Substitutions in a nanobody designed against a Nocardia SnoaL-like domain-containing protein

The target, a SnoaL-like domain-containing protein from Nocardia: MGTTPIEPRALTEREIGVVTRLLSAGAAGSADYLAQIPSARIIATWGAGSPSVDVVVSAASATASGVTDGIFASGGVTDRAGAPIGEVMLWVEHGRLSAIEYAWYTDARPTSLPDPAQIEV

The starting nanobody, numbered sequentially along the chain: QVQLQESGGGLVQAGGSLRLSCAASGNISNIRFMGWYRQAPGKEREFVASINPLGRTLYADSVKGRFTISRDNAKNTVYLQMNSLKPEDTAVYYCAVIERGQSGRVDSAKYWGQGTQVTVSS

Structure prediction before any mutation:
């Protein structure tokens, strides 16, 4: 699956909300990842118009003391009727945030990350 | 590359139980979801259950409460415990894997097992 590079930018309010919601589950290392958010930058999308994105964190930011690269946190996404419509995941590599992924169950690809209130951690 | 090896299908009377297994091997570090789908004759393949690396599960409404998906991380294996089986559960059951970087629909699995037949007699 290809990525679409973009001009590096800070996380949007929605992106910050989703990451913060996922980290609220409190797994060990969450506080370190929260501290990385101000220096984090989005550098690519997972295809044009995709809400899933690649993240880089400044080398000056402290790394999280993690043991395993991969999915650090995830949450189920429901619509207003409570039906499951997807899952969001926070990826990490070498103790740094590396991606925000939204997987969907609906017929159409979503064009934005879900409202953090729709995420069940 | 991910290779999937399914087992555990068979013939069982209504009300009975079966346990399906799916062992994954190869480049497994990027697995996002492992799950089960099924296809009955003349019907489209449908989602049954999935589990992510952190143990978060999702079930189709038609199986909720009767089927349980689980994983054994040491063996890179997922299981589907099927209880209270009904004739309408008769289908070929497929193990599937979605990796990081694939399109995000759950039914866009990249790797599929060969399928295992489950037949529930009345």
């Amino acid at each position: 699956m290809g990525t679409t590079p973009i001009e590096p930018r800070a996380l949007t309010e929605r992106e910050i909300g989703v990451v913060t919601r996922l980290l609220s589950a409190g797994a060990a290392g969450s506080a370190d990842y929260l501290a990385q958010i101000p220096s984090a930058r989005i550098i690519a999308t997972w295809g044009a118009g995709s809400p899933s994105v690649d993240v880089v964190v400044s080398a000056a930011s402290a790394t999280a003391s993690g043991v395993t690269d991969g999915i650090f946190a995830s949450g189920g996404v429901t619509d207003r009727a409570g039906a499951p419509i997807g899952e969001v995941m926070l990826w990490v590599e070498h103790g740094r945030l590396s991606a925000i992924e939204y997987a969907w169950y609906t017929d159409a690809r979503p064009t934005s990350l879900p409202d953090p209130a729709q995420i069940e951690v | 590359q991910v290779q999937l090896q399914e087992s555990g299908g068979g013939l069982v009377q209504a009300g009975g139980s079966l346990r399906l297994s799916c062992a994954a091997s190869g480049n497994i570090s990027n697995i996002r979801f492992m799950g089960w789908y099924r296809q009955a004759p003349g019907k489209e393949r449908e989602f049954v259950a999935s589990i992510n690396p952190l143990g978060r599960t999702l079930y189709a409404d038609s199986v909720k409460g009767r089927f349980t998906i689980s994983r054994d991380n040491a063996k890179n294996t997922v299981y589907l415990q099927m209880n209270s089986l009904k004739p309408e559960d008769t289908a070929v059951y497929y193990c599937a894997v979605i990796e990081r970087g694939q399109s995000g629909r759950v039914d866009s699995a990249k790797y599929w097992g060969q399928g295992t037949q489950v037949t529930v007699s009345s």

All structures and binding outcomes here are computed predictions, with no experiment behind them.

1. As far as binding the target goes, glutamine in place of the binder's Arg56 was predicted to be very detrimental. In the parent, this CDR2 arginine hydrogen-bonded to the target's Ser74, through both side chain and backbone, and to the backbone of Glu120. It also lay against Gly75 and Glu87. The variant could not be placed on the target reliably. Glutamine can donate hydrogen bonds too, but it is shorter and uncharged, so it probably could not span the same partners or complement the acidic surroundings. Arg56 stayed.

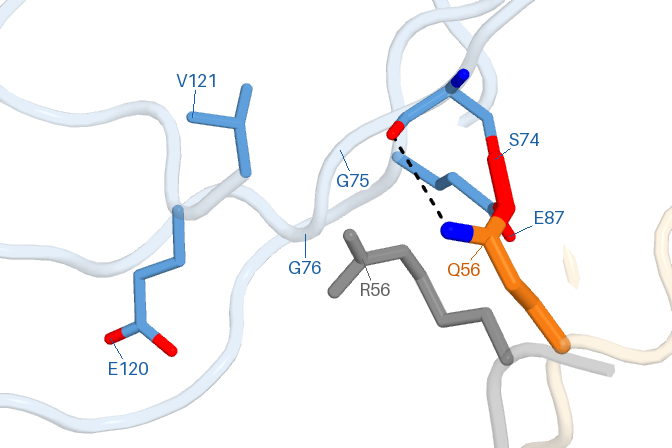
Glutamine (new, orange) in place of Arg56 (old, gray), with target residues in blue, including Ser74, Gly75, Glu87 and Glu120. Only one of the repeated predictions is pictured each time, with dashes for its possible hydrogen bonds; the text goes by what most predictions agree on, which may be fewer bonds.

2. The short version for methionine in place of the binder's Arg100: likely worse binding, by the prediction. This CDR3 arginine had rested against the target's Trp46 and Trp91, and the methionine variant had no dependable bound structure. Methionine keeps a long, flexible chain but lacks the flat, positive guanidinium group that pairs well with aromatic rings. That may be why greasiness alone was not enough. The parent was kept.

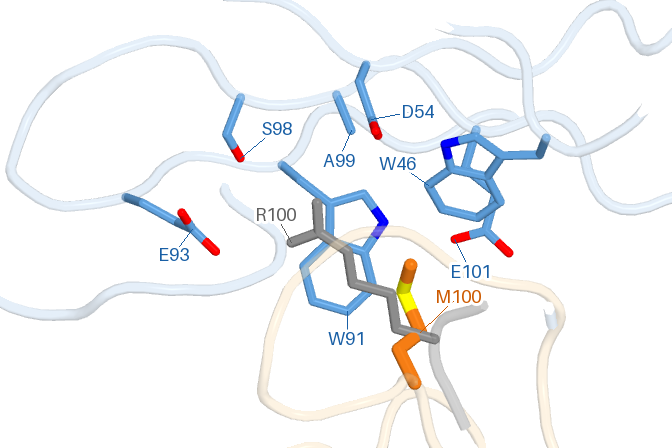
Methionine in place of Arg100, laid onto the parent's pose, near the target's Trp46, Asp54, Trp91 and Glu101.

3. Binding-wise, the variant with glutamine in place of the binder's Gly101 was predicted to be badly impaired. The glycine, in CDR3, had only grazed the target's Met1 and Trp46, yet replacing it left the binding mode uncertain. Such light contacts do not explain so large a loss. Possibly there was no room for a side chain, or the loop needed a backbone shape that glycine adopts most easily. Gly101 was retained.

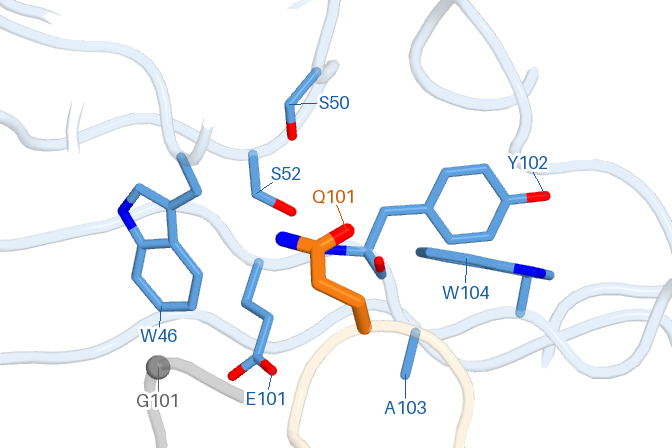
Glutamine in place of Gly101, laid onto the parent's pose, near the target's Trp46, Ser50, Glu101 and Trp104.

4. For binding to the target, isoleucine in place of the binder's Pro53 was predicted to be neutral. Proline in CDR2 sat against Ile71 on a target loop, and isoleucine did the same. Either nonpolar side chain apparently served this small hydrophobic contact, and proline's rigidity did not seem essential. With nothing gained, the parent kept its proline.

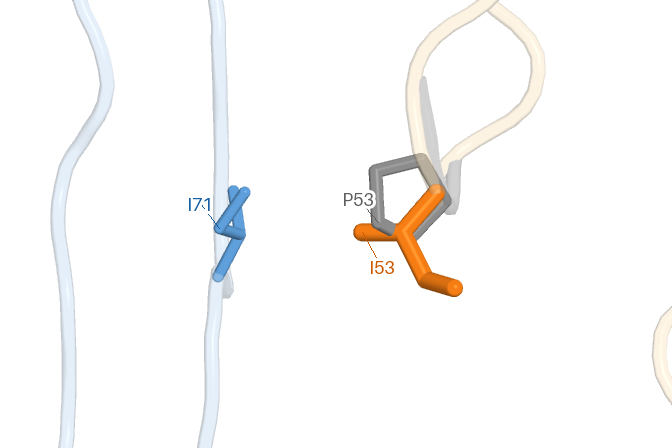
Isoleucine in place of Pro53, beside the target's Ile71.

5. The short version for tryptophan in place of the binder's Ser103: likely no change in predicted binding. The CDR3 serine had just brushed the target's Trp104, whereas the bulky indole lay against the target's Met1, Trp46, Gly47 and Ser50. The binder's Val106 also came to rest on the target's Ala103. However, the backbone hydrogen bond between the binder's Gly104 and the target's Trp104 disappeared. The extra packing and the lost bond may have roughly cancelled, and the substitution was not carried forward.

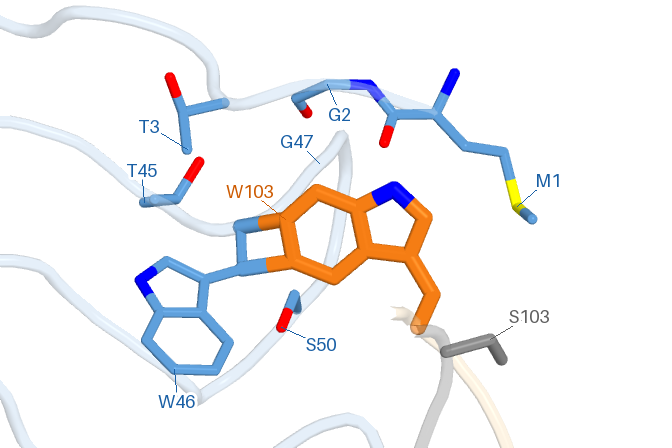
Tryptophan in place of Ser103, with the target's Met1, Trp46, Gly47 and Ser50.

6. Binding-wise, the variant with tyrosine in place of the binder's Arg32 was modelled as impaired. This CDR1 arginine had formed a salt bridge with the target's Glu101 and packed against it, Met89 and Ala103, all on strands. With tyrosine, no trustworthy pose emerged. A plausible reading is that the rigid ring fitted poorly here and could not bring a polar group to the glutamate as the flexible arginine had. The parent was unchanged.

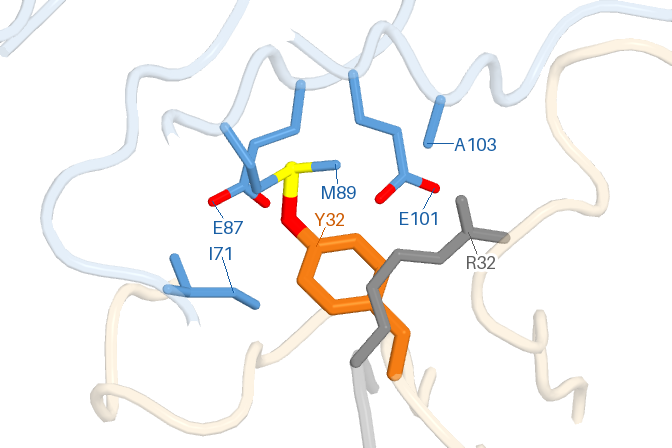
Tyrosine in place of Arg32, near the target's Met89, Glu101 and Ala103.

7. As far as binding the target goes, valine in place of the binder's Gly104 was predicted to be beneficial. Glycine had offered only a backbone-to-backbone hydrogen bond with Trp104 on a target strand. Valine kept that bond and added packing against the target's Tyr105. Elsewhere, the binder's Ser103 gained a hydrogen bond to the Trp104 backbone, Arg32 settled against the target's Trp91, and Arg56 against its Gly76. Valine favors an extended backbone, so it may have steadied this stretch of CDR3 while giving the tyrosine ring a nonpolar partner. This variant became the parent.

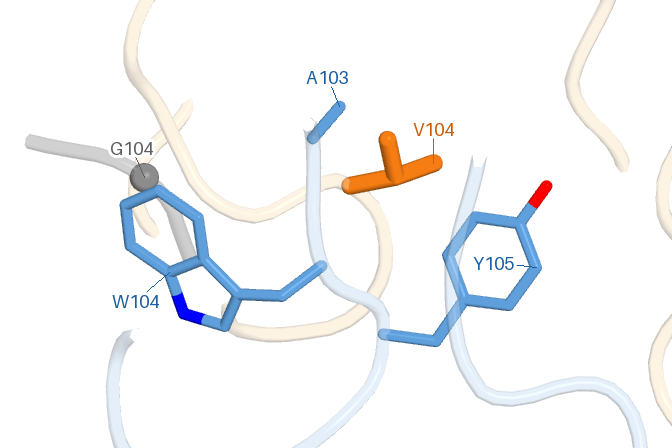
Valine in place of Gly104, with the old binder laid onto the new pose, beside the target's Ala103, Trp104 and Tyr105.

8. The short version for glycine in place of the binder's Asp107: binding was predicted to be worse. Neither residue made lasting contact with the target from this CDR3 position, so the contacts offer no explanation. An indirect effect on the loop's shape or flexibility is possible. Asp107 stayed.

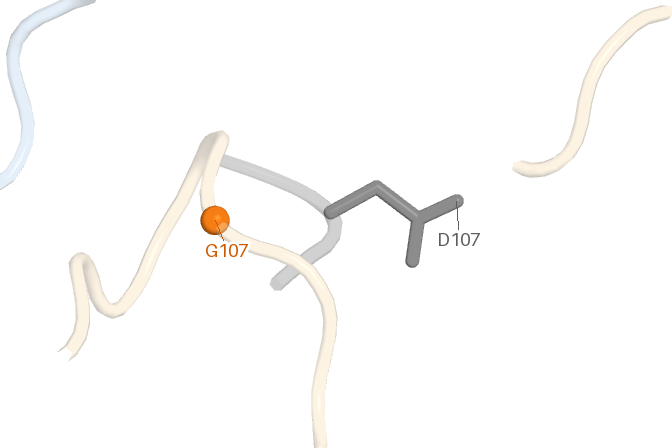
Glycine in place of Asp107, with the old binder laid onto the new pose and no target residue close enough to draw.

9. Binding-wise, the variant with glycine in place of the binder's Leu54 was predicted to be severely impaired. The CDR2 leucine had covered the target's Ile71 and Ala73, and without it the nanobody had no convincing placement. Glycine removes the whole side chain and loosens the backbone, which probably left that hydrophobic patch uncovered and the loop less well defined. Leu54 was kept.

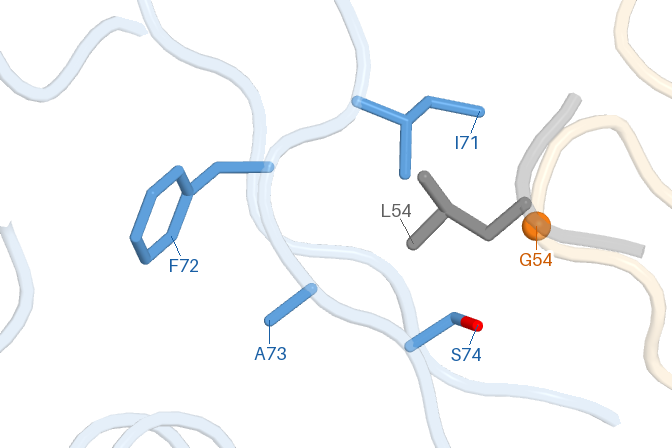
Glycine in place of Leu54, next to the target's Ile71, Phe72, Ala73 and Ser74.

10. For binding to the target, glycine in place of the binder's Arg32 was computed to be strongly detrimental. In the Val104 parent, the arginine packed against the target's Trp91, while glycine made only glancing contact with the target's Ile71. The binder's Arg56 gained a salt bridge to the target's Glu87, but that evidently did not compensate. With no side chain at position 32, CDR1 may have become more mobile as well as losing its purchase there. The substitution was dropped.

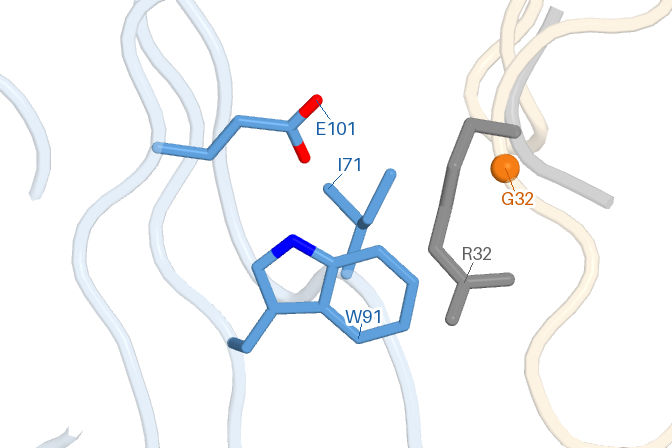
Glycine in place of Arg32, with the target's Ile71, Trp91 and Glu101.

11. The short version for aspartate in place of the binder's Asn52: likely much worse binding in the model. The CDR2 asparagine had hydrogen-bonded to the target's Ser74 and Glu87, and the aspartate variant gave no reliable complex. The two side chains are almost the same shape, which points to chemistry as the cause. Aspartate lacks the amide's hydrogen-bond donor and would put a negative charge right next to Glu87. Asn52 stayed.

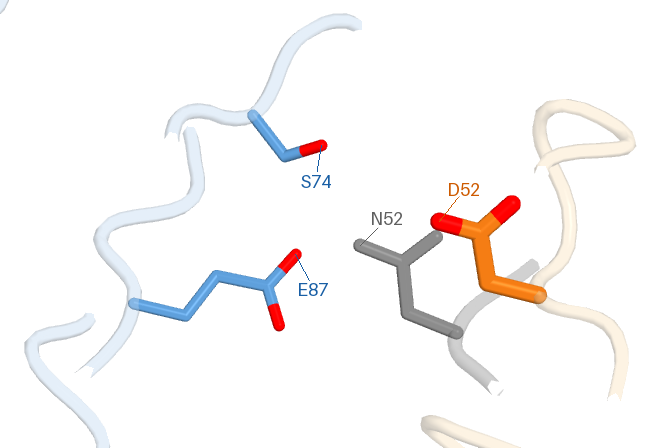
Aspartate in place of Asn52, beside the target's Ser74 and Glu87.

12. Binding-wise, the variant with glutamine in place of the binder's Leu58 was predicted to be heavily impaired. Leucine, in CDR2, had packed against Pro84 and Tyr105 on the target's loops. Glutamine still reached Tyr105 but lost Pro84. Those rings present largely nonpolar surfaces, which presumably suited a branched hydrocarbon far better than an amide in need of hydrogen-bond partners. The parent kept Leu58.

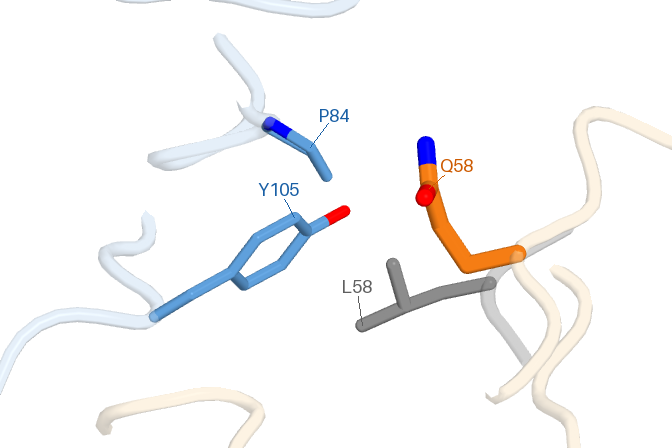
Glutamine in place of Leu58, with the target's Pro84 and Tyr105.

13. As far as binding the target goes, serine in place of the binder's Arg32 was predicted to be beneficial. The arginine's packing against the target's Trp91 gave way to a hydrogen bond from serine to the target's Glu101. Neither length nor positive charge was therefore required here. Given how tyrosine and glycine had fared, the position seemed to favor a well-placed donor for the glutamate, and serine may have supplied one without a long side chain to immobilize. This variant, carrying Ser32 and Val104, became the parent.

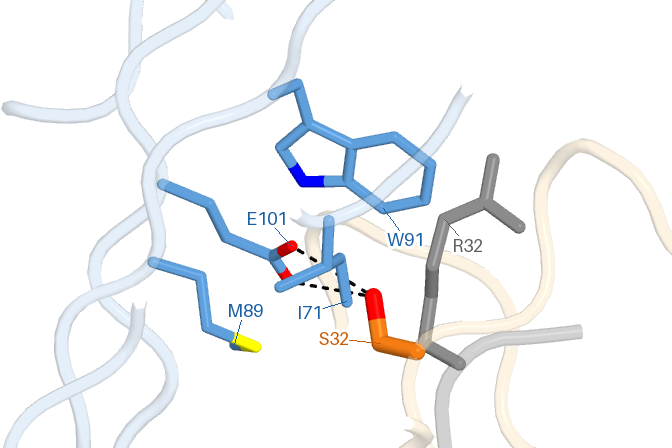
Serine in place of Arg32, with the target's Ile71, Met89, Trp91 and Glu101.

14. The short version for glycine in place of the binder's Asp107, this time on the Ser32 parent: likely no change in computed binding. Again, neither residue held a steady contact with the target. The same substitution had been unfavorable in variant 8, so its cost may depend on the rest of the binder, though the contacts do not show why. It helped in neither setting, and Asp107 remained.

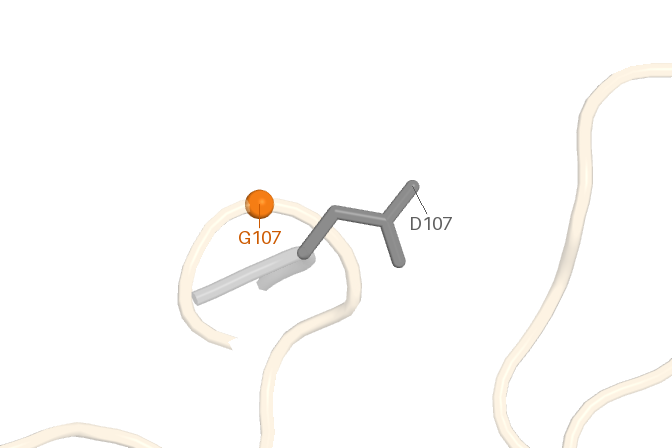
Glycine in place of Asp107, with no target residue near enough to be drawn.

15. Binding-wise, the variant with alanine in place of the binder's Ser32 was predicted to be impaired. The hydrogen bond to the target's Glu101 was gone, and alanine only skimmed the target's Ile71, Trp91 and Glu101. Since alanine is serine without its hydroxyl, the comparison suggests that this group mattered and that small size alone did not account for serine's advantage. Ser32 was kept.

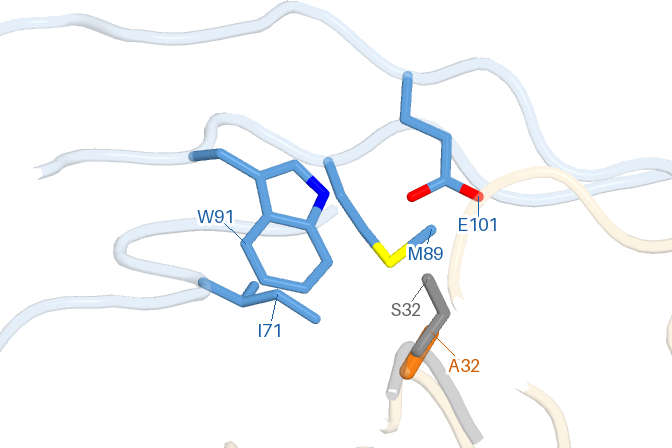
Alanine in place of Ser32, near the target's Ile71, Met89, Trp91 and Glu101.

The best design overall was variant 13, with serine in place of Arg32 and valine in place of Gly104. Its interface was modelled with confidence, and its predicted binding was far better than the starting nanobody's.

Its sequence: QVQLQESGGGLVQAGGSLRLSCAASGNISNISFMGWYRQAPGKEREFVASINPLGRTLYADSVKGRFTISRDNAKNTVYLQMNSLKPEDTAVYYCAVIERGQSVRVDSAKYWGQGTQVTVSS

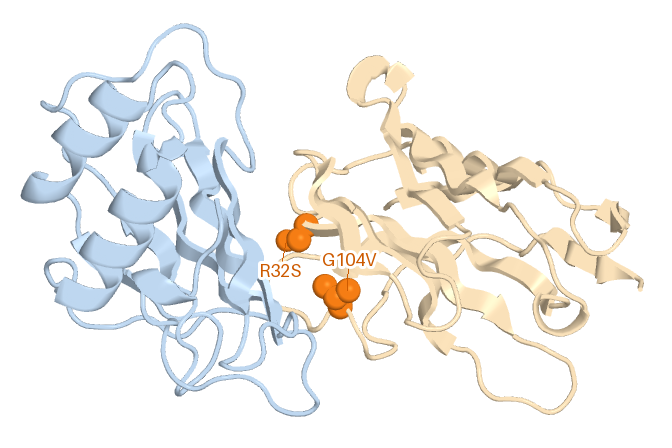
The whole final complex, with the target in pale blue, the binder in pale orange and the side chains that differ from the start as orange spheres.

For this target, the predictions favored a CDR2 that combined hydrogen-bond donors with nonpolar packing. The binder's Asn52 and Arg56 served the polar patch around the target's Ser74 and Glu87, with the arginine also reaching the Glu120 backbone. Leu54 covered the target's Ile71 and Ala73, and Leu58 met its Pro84 and Tyr105. Position 53 accepted either proline or isoleucine against Ile71.

In CDR1, the predictions favored a small hydroxyl side chain at position 32, donating to the target's Glu101. The neighboring Phe33 packed against the target's Glu87, Met89 and Ala103, but was never varied. In CDR3, they favored Arg100 against the target's Trp46 and Trp91, glycine at 101, whose backbone hydrogen-bonded to the target's Glu101 in the final model, and valine at 104 against the target's Tyr105. The binder's Ser103 hydrogen-bonded to the backbone of the target's Trp104, and a tryptophan there, tried on the starting design, brought no net gain.

The changes the predictions argued against were a negative charge at binder position 52, an uncharged replacement for Arg56 or Arg100, stripping the side chain from Leu54, a polar amide at 58, glutamine at 101, and tyrosine, glycine or alanine at 32.